The target is a thioesterase from Pseudomonadota, an enzyme that hydrolyzes thioester bonds; the sequence may be just one domain of it.

Target sequence: MTAVSKDRHLVYTCHLPIRWGDMDAYGHVNNAMYFRYMEEARVQMVADWGAADIAAQHEGPVVITAGCTFLKSVVYPNNMRIDCYVGEPGRSSIMSYYELYASSDPEHMVCEGYAKIVWVDHREARSIAIPEKILETIVKRKV

Starting binder, 78 residues: SIPFTVELKDGSRYPAVARTWRDPEGWANVLVQVQLSENLLFMYHKQARLPEGREFTLDEIKEIAREAVEAELARRAN

The site centers on the target strand from Val62 to Phe70, with helix residues Asn31 and Phe35, strand residues Glu112 and Tyr114, and nearby loops. The binder's fourth strand pairs with the target strand through backbone hydrogen bonds, while its helix lies near target Glu112.

Nothing here is measured: the structures are computed, and each edit's effect is inferred from how a structure predictor scores the interface. Every round edits the running best binder so far.

## Round 1

What does Phe42Asn do in the binder's pairing strand?

The variant scores below the starting design. Phe42 only grazes target Cys68, Thr69 and Tyr114, yet with Asn the complex cannot be modelled reliably. Asn is less suited to β-strands, so the ring may matter more for supporting the strand than for its contacts.

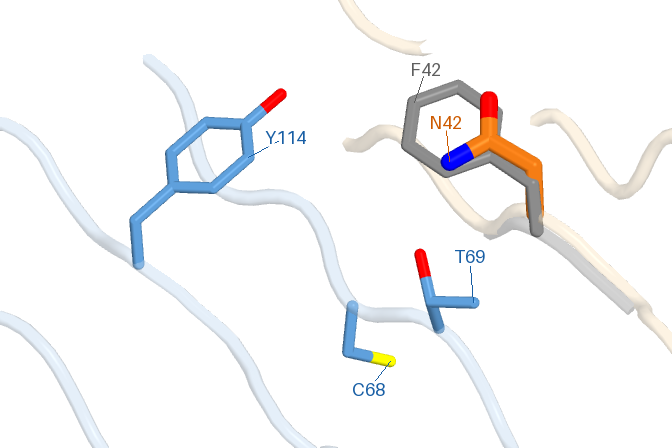
Phe42Asn overlaid on the earlier pose near target Cys68, Thr69 and Tyr114, with the old side chain gray, the new one orange and target residues blue. The close-ups each come from a single predicted structure, whose polar contacts are dashed; a bond that most other predictions lack is treated as absent in the text.

## Round 2

How does Arg49Ser, in the loop after that strand, fare?

It scores about level with the start and is not kept. Arg49 has no consistent target partner here, and Ser merely brushes target Ala125, so little is at stake.

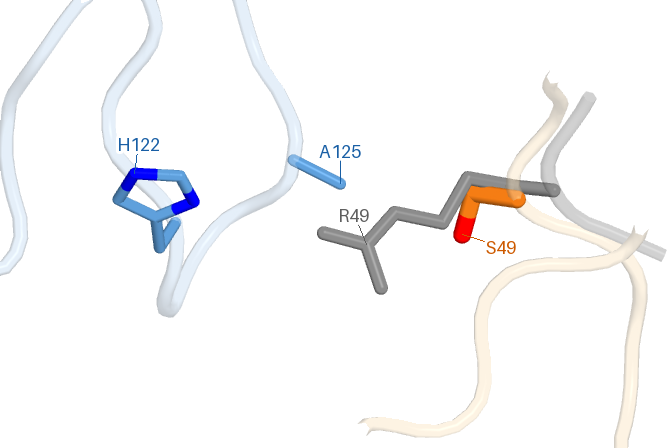
Arg49Ser beside target His122 and Ala125.

## Round 3

What follows from Tyr44Asn, midway along the pairing strand?

This design scores below the start. Tyr44 rests against target Thr65 and Tyr114, whereas Asn yields no dependable arrangement. A short polar side chain probably cannot cover the same surface.

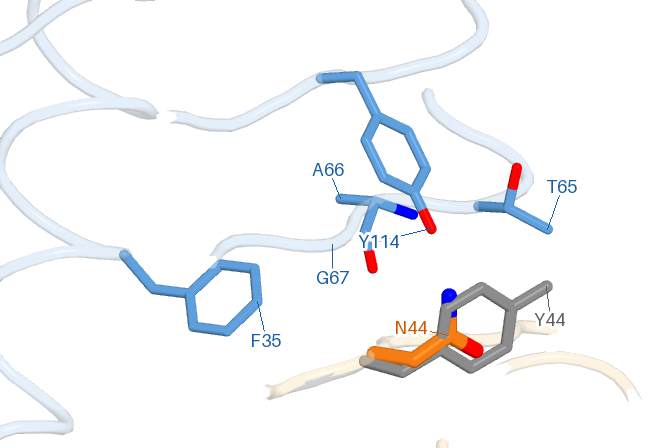
Tyr44Asn overlaid on the earlier pose near target Thr65 and Tyr114.

## Round 4

What happens with Leu40Trp and Phe42Tyr, both early in the pairing strand?

The pair roughly ties with the start, which stays the running best. Leu40's packing on target Thr69 gives way to glancing Trp contacts, and Tyr42, like Phe, only skims the target. The binder shifts: its Leu41 and Met43 lose their backbone hydrogen bonds, while its Asn39 bonds to target Phe70 and its Trp27 reaches target Ala125. Gains and losses appear to cancel.

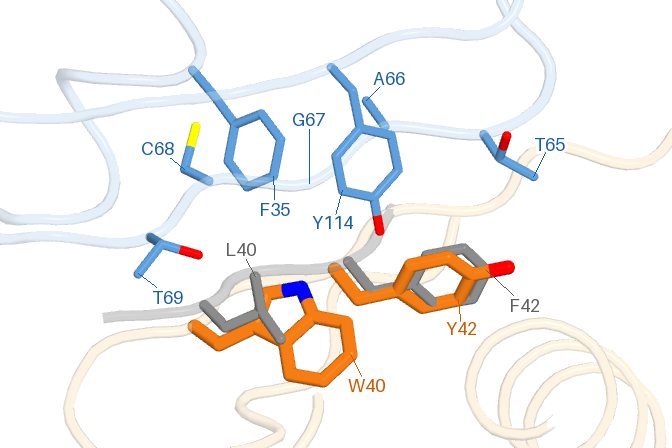
Leu40Trp and Phe42Tyr, with the old binder overlaid on the new pose, near target Gly67, Thr69 and Tyr114.

## Round 5

What is the effect of Arg76Glu in the binder's helix?

It scores below the start. Arg76 forms a salt bridge with target Glu112, and with the charge reversed no convincing complex emerges. Binder Glu72 already lies close to Glu112, so another acid likely adds repulsion where there was attraction.

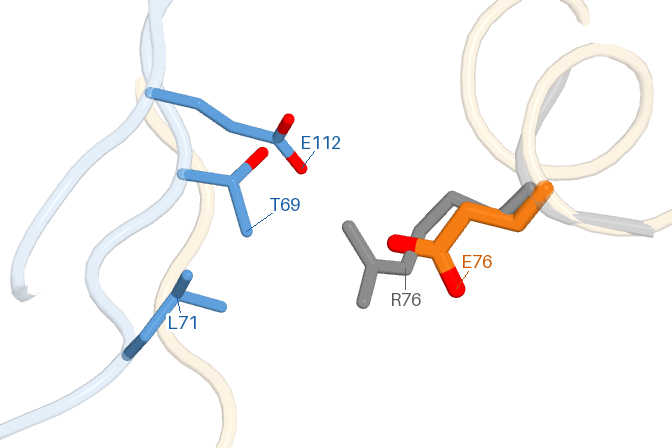
Arg76Glu overlaid on the earlier pose near target Thr69, Leu71 and Glu112.

## Round 6

How do Leu41Phe and His45Gln, on the same face of the pairing strand, compare?

Together they score above the start and become the running best. Phe41 keeps Leu's packing on target Asn31 and Phe70 and its backbone bond to Phe70. Gln45, like His, lies against target Phe35 and bonds to the Ala66 backbone. Binder Met43 also gains contact with target Ala32. An aromatic ring may fit better against Phe70, but neither edit can be credited alone.

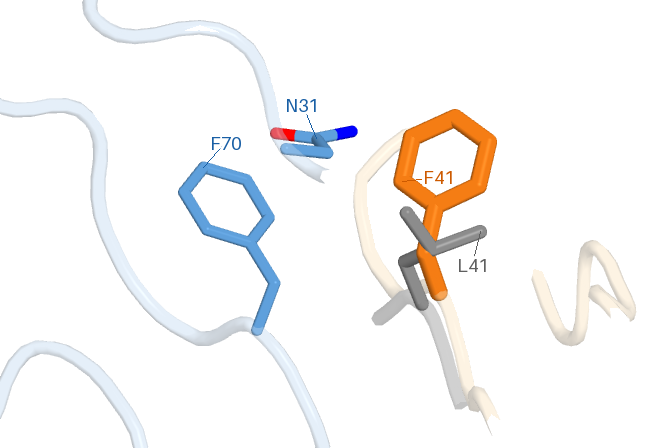
Leu41Phe beside target Asn31 and Phe70.

## Round 7

What comes of Gln45Met and Gln47Glu in the strand, with Arg76Ser in the helix?

The trio scores far below the running best, with no trustworthy placement of the binder. Previously Gln45 sat on target Phe35, Gln47 touched target Val63 and bonded to the Ile64 backbone, and Arg76 paired with target Glu112. Losing that salt bridge is a plausible cause given round 5, though either strand edit could contribute.

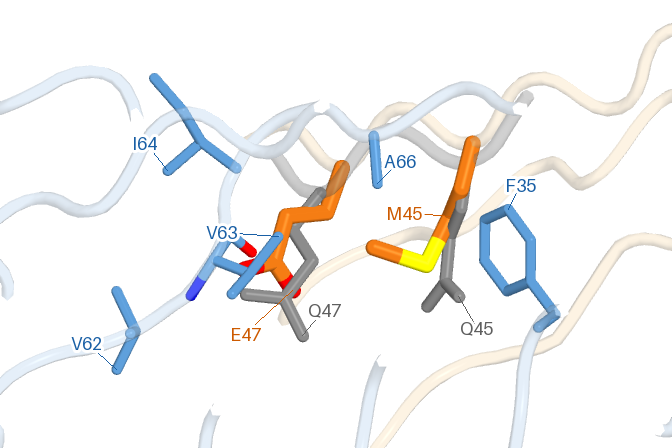
Gln45Met and Gln47Glu near target Phe35, Val63 and Ile64.

## Round 8

What does Glu25Tyr do in a binder loop?

It scores above the running best and is carried forward. Both Glu and Tyr lie against target His122, so the contact partner alone does not explain the gain. A ring may offer the histidine a broader surface. In later models, Tyr25 also rests on target Ala55 and hydrogen-bonds to its backbone.

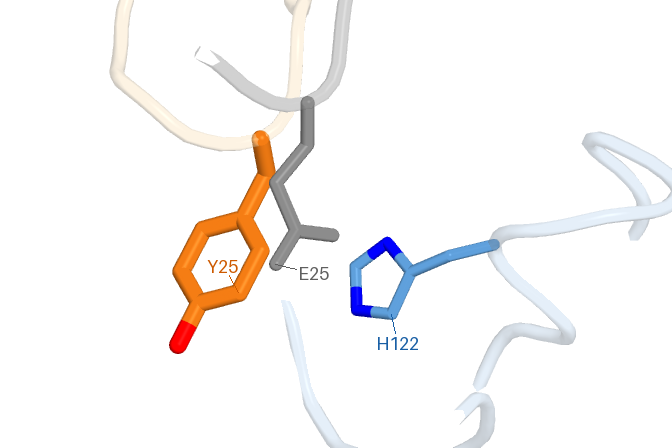
Glu25Tyr beside target His122.

## Round 9

How do Glu7Thr, Leu31Phe and Gln47Lys, in the binder's first, third and fourth strands, fare together?

They score above the running best, and all three are kept. Position 7 has no persistent target contact either way. Phe31 takes over Leu's place on target Phe35, and Lys47 preserves the backbone bond to target Ile64. Binder Met43 exchanges contacts with target Ala32 and Phe70 for one with target Asn31. Aromatic packing on Phe35 may help, but the edits' shares are unresolved.

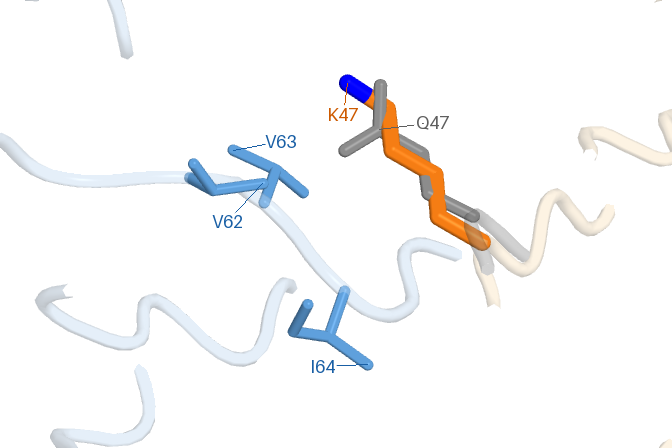
Gln47Lys beside target Val62, Val63 and Ile64.

## Round 10

What results from Tyr25Asp in the loop and Phe42Tyr in the pairing strand?

The variant scores much the same as the running best and is set aside. Asp25 gives up Tyr's contacts with target Ala55 and His122. Meanwhile Tyr42 settles on target Cys68 and hydrogen-bonds to target Tyr114, where Phe made only faint contact, and binder Lys47 meets target Val62 and Val63. These gains may offset the loop's loss.

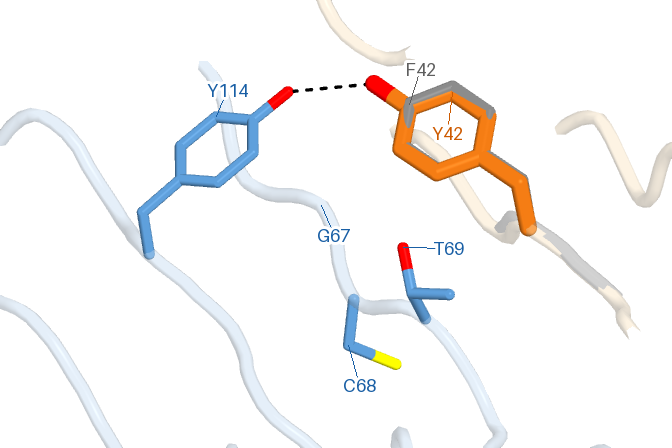
Phe42Tyr near target Cys68, Thr69 and Tyr114.

## Round 11

Where do Phe41Leu in the strand and Arg75Met in the helix leave the design?

It scores far below the running best. Leu41 keeps the same partners as Phe, target Asn31 and Phe70. Arg75, however, forms a salt bridge with target Glu112 in the running best, and neutral Met holds no lasting contact. The lost charge pair and the smaller side chain at 41 may both be costly.

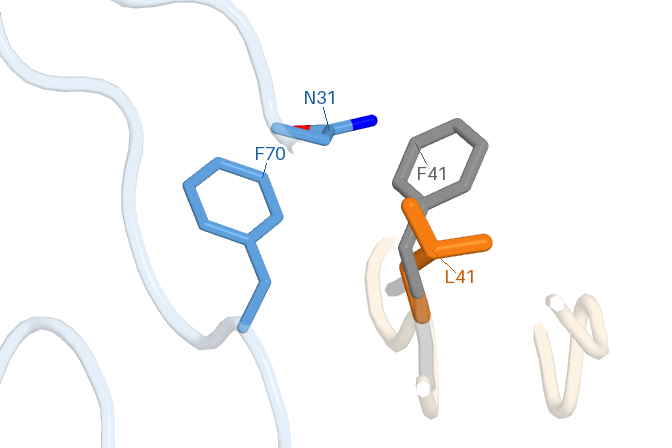
Phe41Leu beside target Asn31 and Phe70.

## Round 12

What about Asn39Leu, just before the pairing strand, with Phe42Gln and Lys47Tyr within it?

This combination scores far below the running best and gives no reliable binding arrangement. Asn39 and Phe42 had only light contacts, around target Phe70 and Thr69 respectively, while Lys47 bonded to the target's Ile64 backbone. Replacing the ring at 42 with an amide echoes round 1, but the blame cannot be assigned.

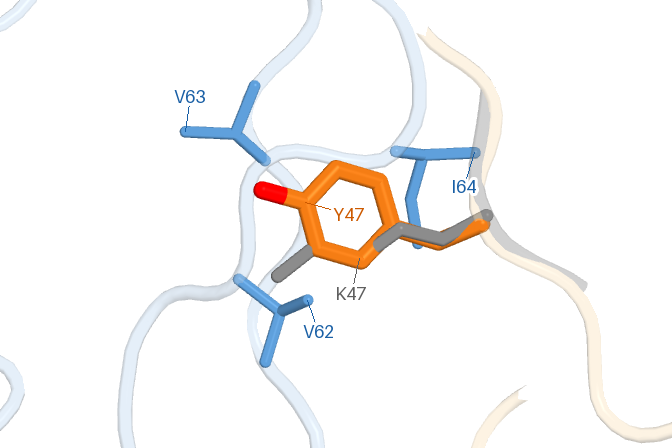
Lys47Tyr overlaid on the earlier pose near target Val62, Val63 and Ile64.

## Round 13

How does the pairing strand respond to Gln45Asn and Lys46Glu?

The design scores on a par with the running best, which stays. Asn45 retains the contact with target Phe35 and the backbone bond to target Ala66. Glu46 lies on target Thr65 as Lys did, suggesting that the sign of this charge matters little. Binder Lys47 adds packing on target Val62 and a hydrogen bond to the Val63 backbone, without a net gain.

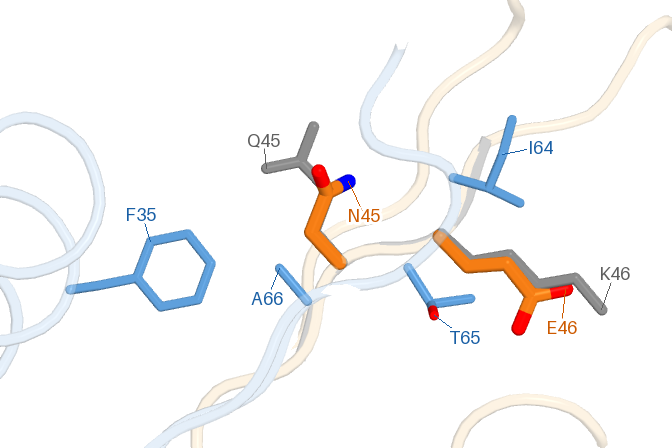
Gln45Asn and Lys46Glu near target Phe35, Thr65 and Ala66.

## Round 14

What happens when Tyr25Asp, Tyr44Val and Arg75Met alter loop, strand and helix at once?

The result scores below the running best. Asp25 loses target Ala55 and His122. Val44 touches target Gly67 instead of spanning Thr65, Ala66 and Tyr114. Met75 trades the salt bridge with target Glu112 for contact with target Val4. Binder Lys46 and Arg49 also lose their packing on target Thr65 and Ala125. The cost may be spread across these losses.

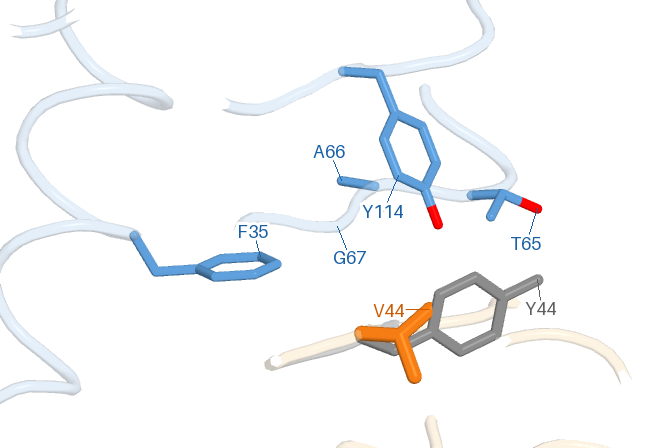
Tyr44Val near target Thr65, Gly67 and Tyr114.

## Round 15

What do Met43Pro and Gln45Tyr do in the middle of the pairing strand?

They score far below the running best, and the binder's placement becomes uncertain. Met43 lay against target Asn31, Phe35 and Cys68 and bonded to the Cys68 backbone. Proline lacks a backbone NH and distorts strands, making it the likelier culprit, though Tyr45 might also crowd target Phe35, where Gln fitted.

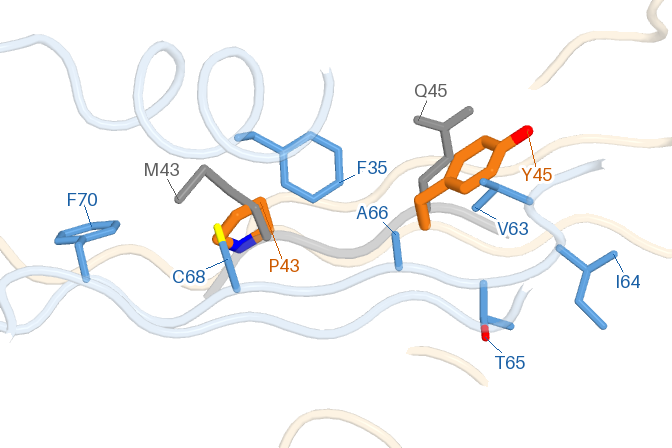
Met43Pro and Gln45Tyr near target Phe35, Ala66 and Cys68.

## Round 16

How do Phe31Leu and Lys47Ile, in neighboring binder strands, turn out?

The pair scores far below the running best. Leu31 still meets target Phe35, and Ile47 keeps the backbone bond while adding packing on target Val62 and Ile64. However, binder Trp27 loses target Ile64, and binder Met43 loses target Asn31. Ile47 may displace Trp27, but the contacts do not fully explain so large a drop.

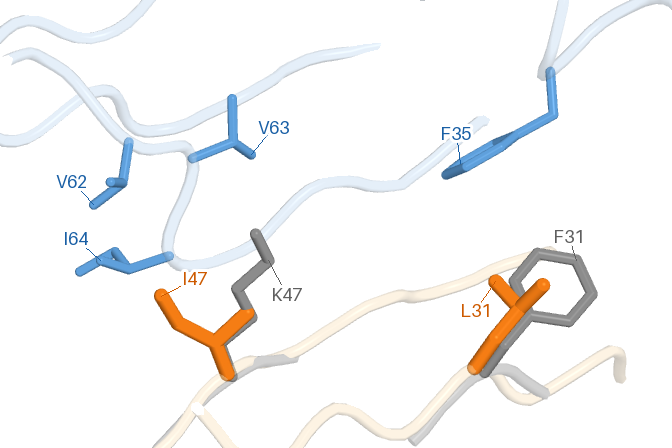
Phe31Leu and Lys47Ile near target Phe35, Val62 and Ile64.

## Round 17

What follows from three consecutive strand edits, Tyr44Ser, Gln45Leu and Lys46Phe?

This variant scores far below the running best. Ser44 only brushes the surface around target Tyr114 that Tyr covered. Leu45 keeps the backbone bond to target Ala66 but leaves target Phe35, and Phe46 makes weaker contact with target Thr65 than Lys did. New packing by binder Met43 and Lys47 apparently cannot compensate.

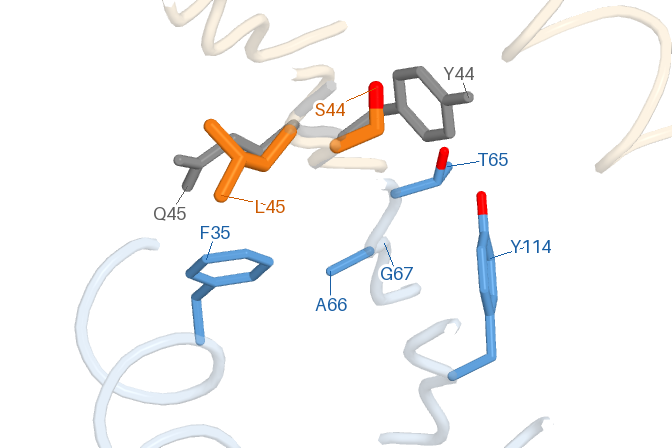
Tyr44Ser and Gln45Leu near target Phe35, Ala66 and Tyr114.

## What this target wants

The overall best is the round 9 design, carrying Glu7Thr, Glu25Tyr, Leu31Phe, Leu41Phe, His45Gln and Gln47Lys. It scores far above the start, and its interface is predicted with confidence.

Final binder: SIPFTVTLKDGSRYPAVARTWRDPYGWANVFVQVQLSENLFFMYQKKARLPEGREFTLDEIKEIAREAVEAELARRAN

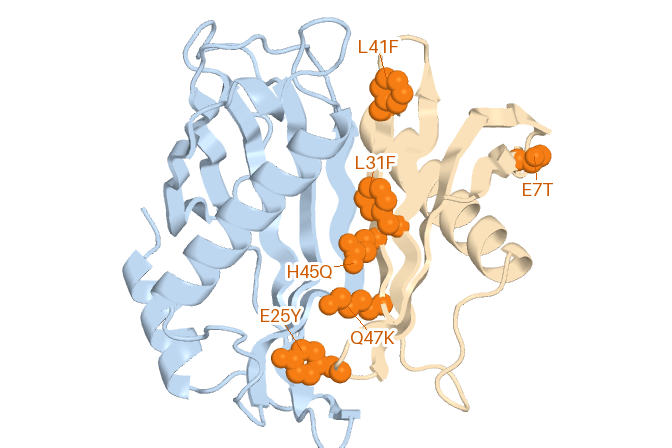
The final complex, with the target pale blue, the binder pale orange and side chains that differ from the start as orange spheres.

The predictions favor an unbroken strand pairing, with binder positions 41, 43, 45 and 47 bonded to the backbones of target Phe70, Cys68, Ala66 and Ile64. Around it they favor large side chains: binder Phe41 on target Phe70, Met43 and Phe31 on target Phe35, Tyr44 across target Thr65 and Tyr114, and Phe or Tyr at 42. Binder Tyr25 suits target His122, and binder Trp27 covers target Val62 and Ile64. Arginines at 75 and 76 complement target Glu112.

Polar residues appear to suit the strand's far end: Gln or Asn at 45, Lys or Glu at 46, and Lys at 47. The evidence for these, and for positions 31, 41, 43 and 75, comes from combined edits, while position 49 tolerates Ser alone.

The predictions argue against small side chains at 44, amides at 42, proline in the pairing strand and loss of positive charge near target Glu112. More tentatively, they disfavor hydrophobic replacements at 45 and 47, which appear only in low-scoring combinations.